The target was an aminotransferase class I/II-fold pyridoxal phosphate-dependent enzyme from Streptomyces.

Target sequence: PAPRARIAHGVLGYTDWRHEDFLSALRHWFTTRYDTELDTDRVVYAPSVLNQVSQLLRMWSAPGDGVVVHTPTYDGFRKAVGGLGRELRGVPVGDTAALERELARGDSRVLILCSPHNPTGRVWTESELTAFARLAAAYDVAVISDEIHADFVHPEFVPAGRRHLPWTRFGTGRWAIVTSASKSFNFPALSGSYGIIGDPDDHAEFMRRMLTAEGLASPAVLTLT

Starting nanobody, numbered sequentially along the chain: EVQLVESGGGLVQAGGSLRLFCAASGFTVSGYSMAWLRQAPGKRREWVALIRKGGSINYADSVKDRFTISRDNAKNTVSLQMNSLKPEDTAIYFCARRTRYPWNLWGQGTQVTVSS

Predicted structure:
Amino acid sequence: PAPRARIAHGVLGYTDWRHEDFLSALRHWFTTRYDTELDTDRVVYAPSVLNQVSQLLRMWSAPGDGVVVHTPTYDGFRKAVGGLGRELRGVPVGDTAALERELARGDSRVLILCSPHNPTGRVWTESELTAFARLAAAYDVAVISDEIHADFVHPEFVPAGRRHLPWTRFGTGRWAIVTSASKSFNFPALSGSYGIIGDPDDHAEFMRRMLTAEGLASPAVLTLT
Amino acid sequence: EVQLVESGGGLVQAGGSLRLFCAASGFTVSGYSMAWLRQAPGKRREWVALIRKGGSINYADSVKDRFTISRDNAKNTVSLQMNSLKPEDTAIYFCARRTRYPWNLWGQGTQVTVSS
Repeated sequence: PAPRARIAHGVLGYTDWRHEDFLSALRHWFTTRYDTELDTDRVVYAPSVLNQVSQLLRMWSAPGDGVVVHTPTYDGFRKAVGGLGRELRGVPVGDTAALERELARGDSRVLILCSPHNPTGRVWTESELTAFARLAAAYDVAVISDEIHADFVHPEFVPAGRRHLPWTRFGTGRWAIVTSASKSFNFPALSGSYGIIGDPDDHAEFMRRMLTAEGLASPAVLTLT
Repeated sequence: EVQLVESGGGLVQAGGSLRLFCAASGFTVSGYSMAWLRQAPGKRREWVALIRKGGSINYADSVKDRFTISRDNAKNTVSLQMNSLKPEDTAIYFCARRTRYPWNLWGQGTQVTVSS
């Protein structure tokens, strides 16, 4: 319809009335599901979770740098990290000493945190997430929190006192959440990924790189038919 | 402008020692994490030592207990004391400022050659 079309313009990739509807739905979801006030000014979009992870890896690391993950890990991350010439460094889930040793290496630049952890299904406790945040800050390591499976954690089916806690509650410094809108919000026309970048300068840098690297960070990715 | 200049490289026999220096201008070394990296012919550049802005220090396993990184805030320099040198330590050594983004400020490098 004509009224919807006349609203869509402005900044590349993020100007559309459907964009504002999505942000409103996202704020509602975080408030109702995670008891968390979301700063939607930090929201970004990408064609896929792996595309978004790849762009963040380019932003926060150089070829040859280390990317730390908990093992076992999703094969897609291995392919993305290796394809960008970074070195994937696995740490067993639950081995805090090994995690610290890997993060402390001078070339460790990124931690990819699966939250909840895929494939083990582990839902991280507040204490664990706080420890991850402390270590990442201490060693100046950026955190990519992959939360694509978060919306499948239902209070009725997890142990008492365990629920998904989004990284927005723990992040300091350099961090991002990556996830998908299509499964959580019933937005079938949104086949891509959204994320949240905590630091405003990092958000601006991500947006700059998306415009220069892709040339296609346009409203069409978000526009519903 | 912002610069890093390395010095102190040279030819040394195995088992010997060298001290490398990195002079910074245009910024204060204490405000950043500073690193030494090296690149041997045909190999990728590798991290050797890091002194973080908070003062903690980390070394690559291959040089731990042989190399010492230090910072002189008054002279705005970073140095690398290299002891018990091995032919495998032969490389161009670079001083670098660690930043939030992957492009780093680098010096021109200083050649260290360890002969047997």

Every structure and binding outcome described here was predicted by computation, and none was measured.

The first design combined R52F, S56N and N58S in the binder's CDR2, and its predicted binding surpassed that of the starting nanobody. R52 had rested against target Y139 and hydrogen-bonded to the backbone of target A104 and Y139. F52 gave up those bonds and lay against target Y139 and D140. S58 made a hydrogen bond to the A104 backbone, where N58 had only packed, and N56 grazed target A138 and Y139. An aromatic ring beside a small hydrogen-bond donor plausibly suited this patch, though no swap could be credited alone. This design became the parent.

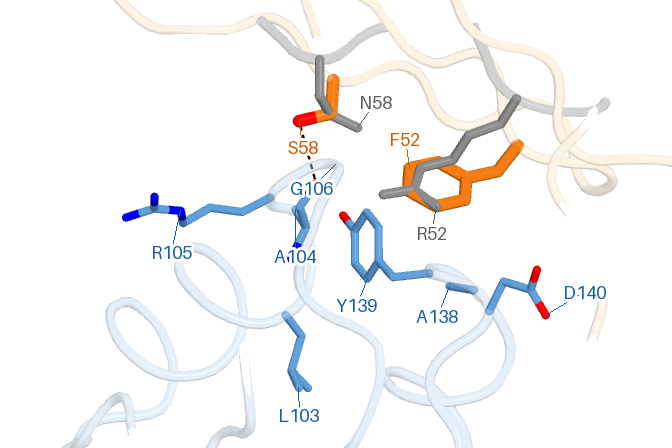
R52F and N58S near target A104, Y139 and D140, with old side chains in gray, new ones in orange and target residues in blue. Throughout, dashed lines are the polar contacts of just the one model drawn; only those that persist from model to model count as bonds in the text.

When S33V was applied to CDR1, predicted binding fell sharply. S33 had only brushed target D140, and the variant could not be placed on the target with confidence. So slight a contact did not explain so large a loss. The parent was kept.

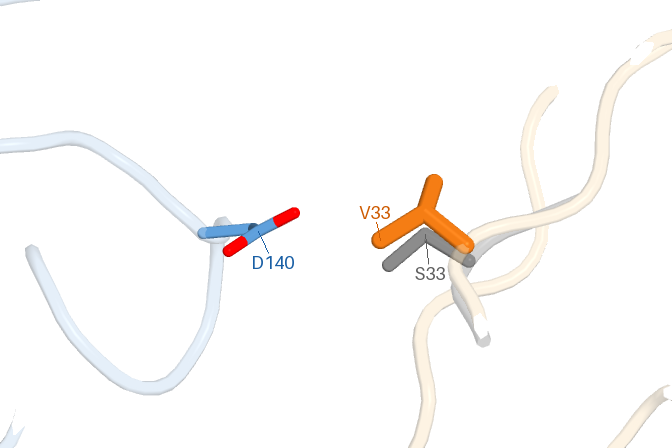
S33V beside target D140, with the variant overlaid on the parent's pose.

The binder with F52G in CDR2 and R100L and Y101N in CDR3 was expected to bind far less avidly than the parent. R100 had formed salt bridges with target D199 and D202 while lying along target R174, and Y101 had leaned on target E205. No reliable complex emerged for the variant. Leucine cannot pair with carboxylates, and the other swaps removed two aromatic rings, so any of the three could have contributed. None was retained.

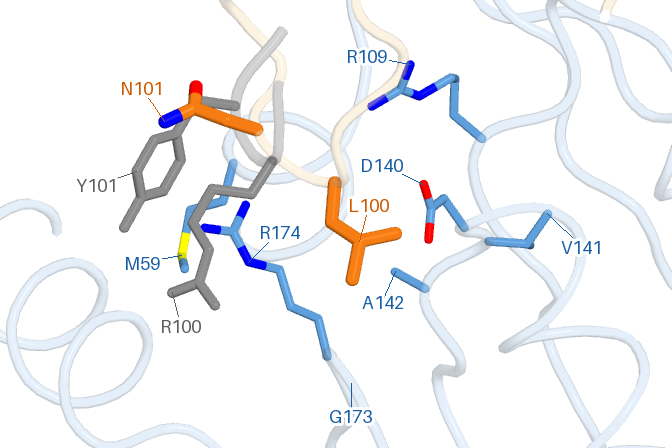
R100L and Y101N, shown with target M59, R109, D140 and R174.

Against the parent, the design carrying S58K, R98E and Y101R lost heavily on predicted affinity and was set aside. In the parent's CDR3, R98 had hydrogen-bonded to the backbone of target S108 and packed against target R109 despite their like charges. Glutamate might have seemed a natural partner for R109, but the variant had no dependable binding mode. It also put long cations in place of the small S58 and the aromatic Y101, which left the cause open.

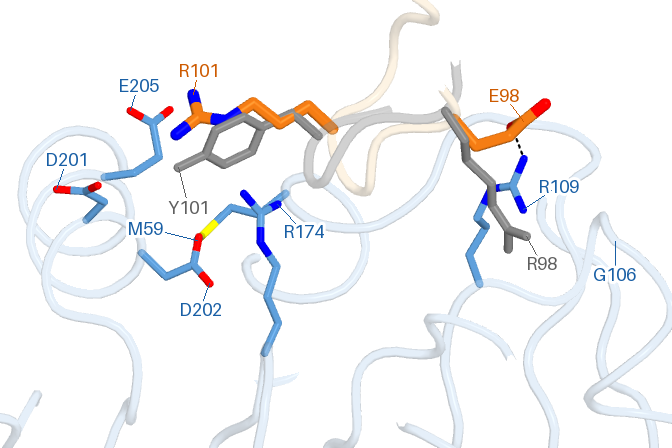
Y101R and R98E among target R109, R174, D202 and E205.

Modelled binding by the R98L, Y101I and P102A variant trailed far behind that of the parent. These CDR3 positions had met target R109, E205 and the S61–A62 pair, respectively, and their new contacts could not be established. The replacements were all aliphatic, which suggested that hydrophobicity alone was a poor substitute for the original shapes and polar groups. The parent stood.

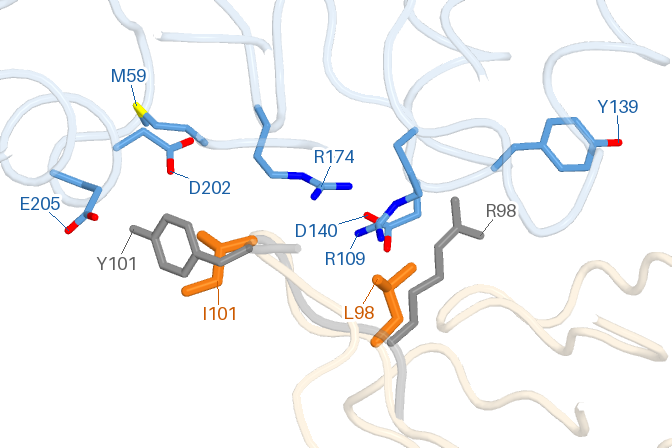
Y101I and R98L superimposed on the parent's pose, near target M59, R109, D140 and E205.

With R98D, Y101H and P102L at the same positions, computed binding dropped steeply. No trustworthy placement was found, and the swaps were discarded. Aspartate probably lacked the reach of R98 toward the target backbone, histidine offered a smaller ring than Y101, and leucine changed the shape presented to target S61 and A62. Their effects could not be separated.

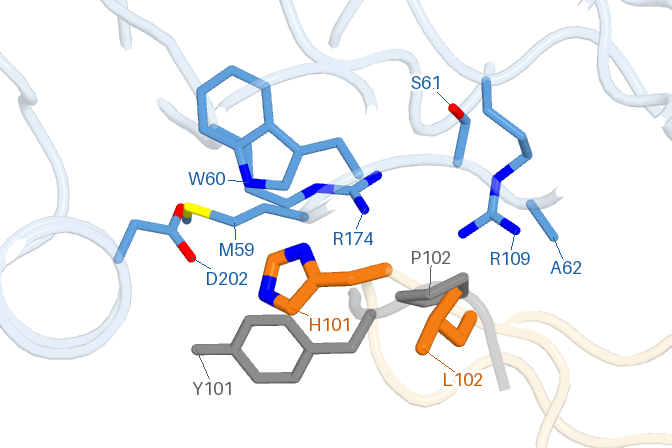
Y101H and P102L laid onto the parent's pose, beside target M59, W60, S61 and A62.

A design with S33V, G54K and P102G, one swap in each CDR, was predicted to bind more avidly than the parent. V33 packed against target D140, and K54 made glancing contact with target A137. G102 gave up the proline's contact with target S61 and A62 and only skimmed target R109. The backbone hydrogen bond to R109 passed from binder T99 to R100, while R98 lost its bond to target S108.

Since S33V alone had been strongly unfavorable, its effect evidently depended on the accompanying swaps. Glycine may have let CDR3 settle in a way that accommodated the valine, although a role for K54 could not be excluded. All three were carried into the new parent.

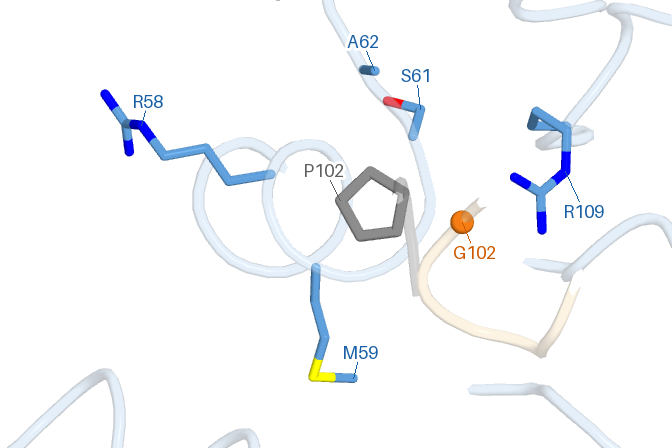
P102G with target S61, A62 and R109 nearby.

Set against that parent, the W103Y variant won on predicted affinity and replaced it. Neither ring at this CDR3 position made a lasting contact with the target, so the contacts did not account for the gain. An indirect effect on the loop's conformation was possible.

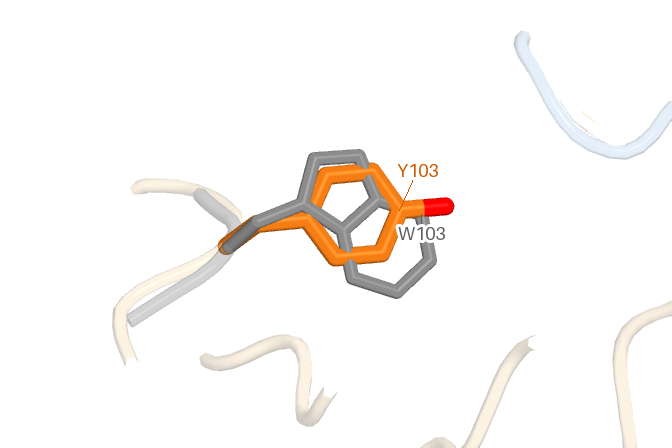
W103Y, with no target residue close enough to be drawn.

Predicted binding by the F52W, S58V and R100H design fell far short of the parent's, and it was dropped. Its position on the target was uncertain, leaving only the old contacts as a guide. Tryptophan may have crowded target Y139 and D140, and valine had no hydroxyl to offer the backbone of target A104. Histidine, shorter than arginine and mostly neutral, was unlikely to preserve the salt bridges to target D199 and D202.

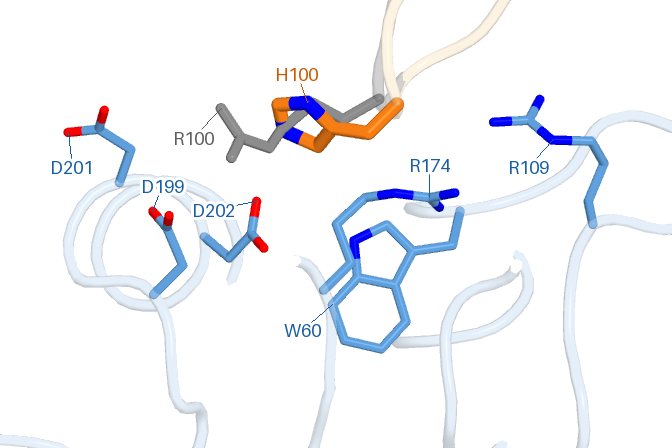
R100H overlaid on the parent's pose, near target R174, D199 and D202.

Once V33L, R100N and G102E were introduced, expected binding went down a long way. The variant yielded no convincing complex. Asparagine removed the positive charge facing target D199 and D202, and glutamate added a negative one to the same loop while taking away glycine's flexibility. Leucine also needed more room than V33 had occupied against target D140. Charge mismatch was a plausible but unisolated cause, and the parent remained.

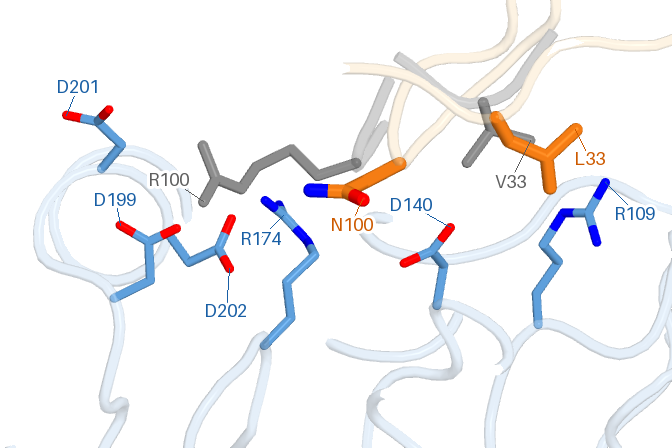
R100N and V33L, shown with target D140, R174, D199 and D202.

The binder with S30G in CDR1 was predicted to bind about as avidly as the parent. Neither residue engaged the target steadily. Elsewhere, binder N56 gained packing against target A138, and R100 lost its backbone hydrogen bond to target R109. These shifts may have offset each other or mattered little, and the swap was not adopted.

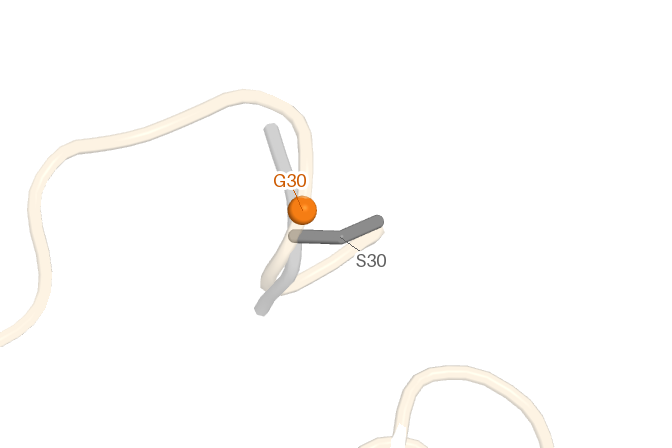
S30G, with no target residue within drawing distance.

Compared with the parent, the S58F, R100H and G102D design lost by a wide margin on computed affinity. No bound arrangement could be assigned reliably. Phenylalanine put a bulky ring where S58 had bonded to the backbone of target A104, and the other swaps made CDR3 more negative, presumably at a cost near target D199 and D202. Like the earlier replacements of R100, this one came with other changes that could have shared the blame. The parent was unchanged.

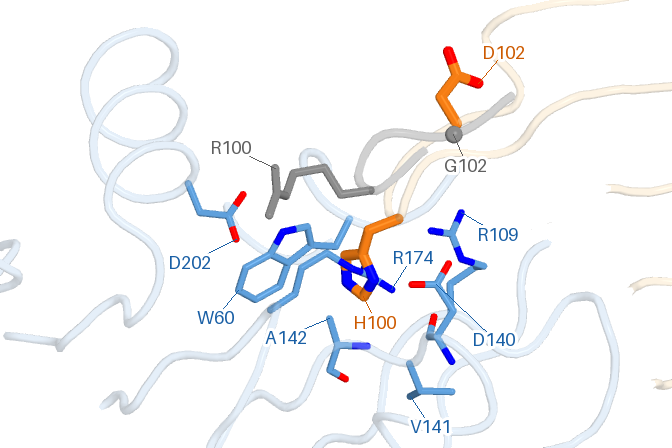
R100H and G102D placed on the parent's pose, with target W60, R109, R174 and D202.

Binding by the R98D variant was predicted to lag far behind that of the parent. By this stage R98 hydrogen-bonded to the backbone of target G106, lay against target R109 and formed a salt bridge with target D140. The variant had no well-defined place on the target and was rejected. This single swap suggested that arginine's reach and pairing with D140 outweighed any repulsion from R109, whereas a short carboxylate would forfeit those contacts and might repel D140.

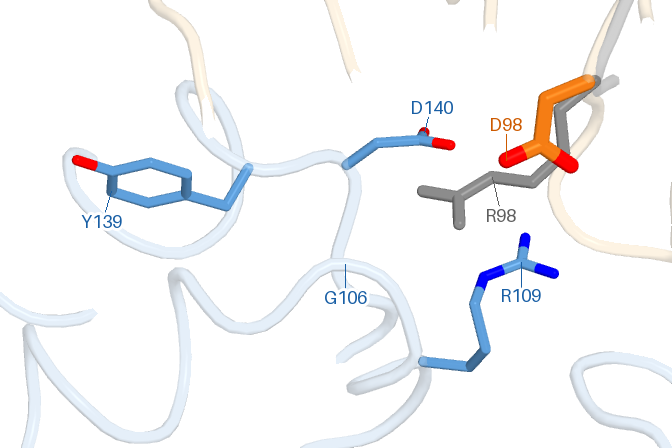
R98D superimposed on the parent's pose, beside target G106, R109 and D140.

When G31D, I57L and N104D were applied across the three CDRs, predicted binding went up. L57 lightly touched target Y139, where I57 had made no steady contact, while binder positions 31 and 104 had none before or after. The contacts therefore explained little, and altered loop preferences or overall charge were only possibilities. The three swaps went forward together as the parent.

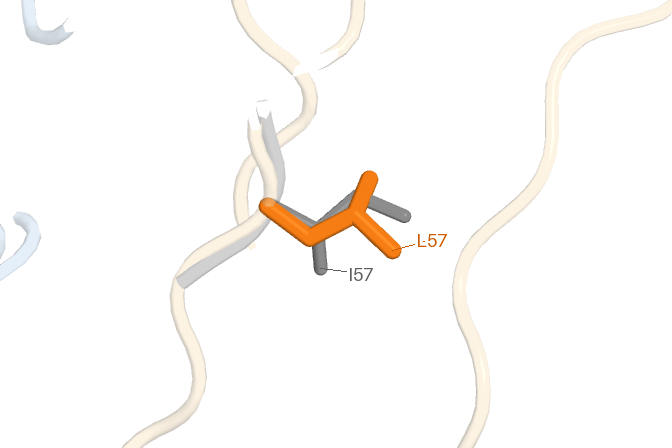
I57L, with no target residue near enough to appear.

The design with F52P, N56D and Y101F was expected to bind much less avidly than the parent. F52 and N56 had both rested on target Y139, and Y101 had packed against target M59, W60 and E205 while hydrogen-bonding to target D202. The variant's contacts could not be resolved. Proline may have distorted CDR2, aspartate added negative charge to a loop facing target D140, and phenylalanine kept the ring at 101 but lacked its hydroxyl. None of the swaps was kept.

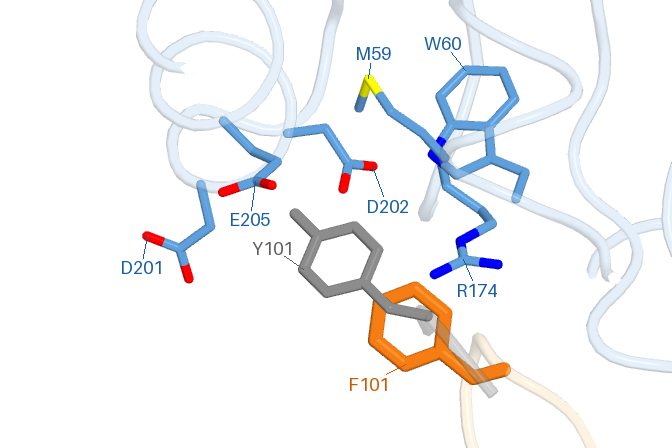
Y101F among target M59, W60, D202 and E205.

The best design overall carried G31D, S33V, R52F, G54K, S56N, I57L, N58S, P102G, W103Y and N104D. It was predicted to bind far better than the starting nanobody, with a confidently modelled interface.

Final sequence: EVQLVESGGGLVQAGGSLRLFCAASGFTVSDYVMAWLRQAPGKRREWVALIFKKGNLSYADSVKDRFTISRDNAKNTVSLQMNSLKPEDTAIYFCARRTRYGYDLWGQGTQVTVSS

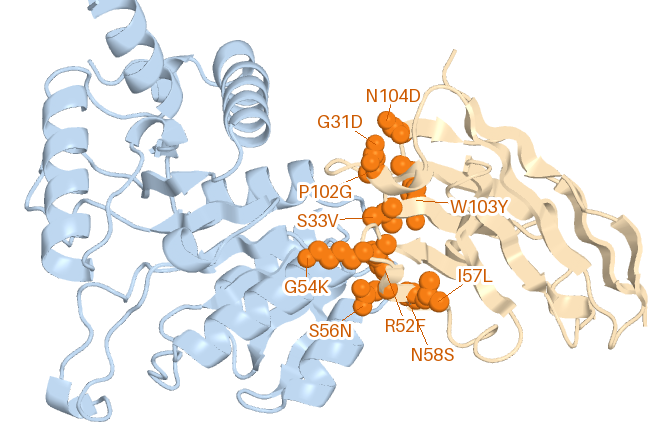
The whole final complex, with the target in pale blue, the binder in pale orange and side chains that differ from the start as orange spheres.

The predictions favored a binder that preserved CDR3 residues 98 to 101. A long cation suited position 98, reaching target D140 and the G106 backbone, and another suited position 100, pairing with target D199 and D202. The main chain of T99 and R100 bonded to target R109, with R100 also bonding to target R174. Tyrosine at 101 supplied both a ring for target M59, W60 and E205 and a hydrogen bond to D202. Only R98 was tested alone, but every design that replaced R100 or Y101 also fared far worse.

Around that core, the favored combination had valine at 33 against target D140, phenylalanine at 52 and asparagine at 56 against target Y139, and a small hydroxyl at 58 for the backbone of target A104 and G106. Binder W47 and L50 covered the target's R105–D107 loop and were never varied. Tyrosine at 103 helped without steady target contact, whereas V33 was favorable only in the company of K54 and G102. The predictions argued against an acid at 98 and, on the weaker evidence of combined swaps, against losing the charge at 100, replacing Y101 or F52, enlarging S58, or placing an acid at 102.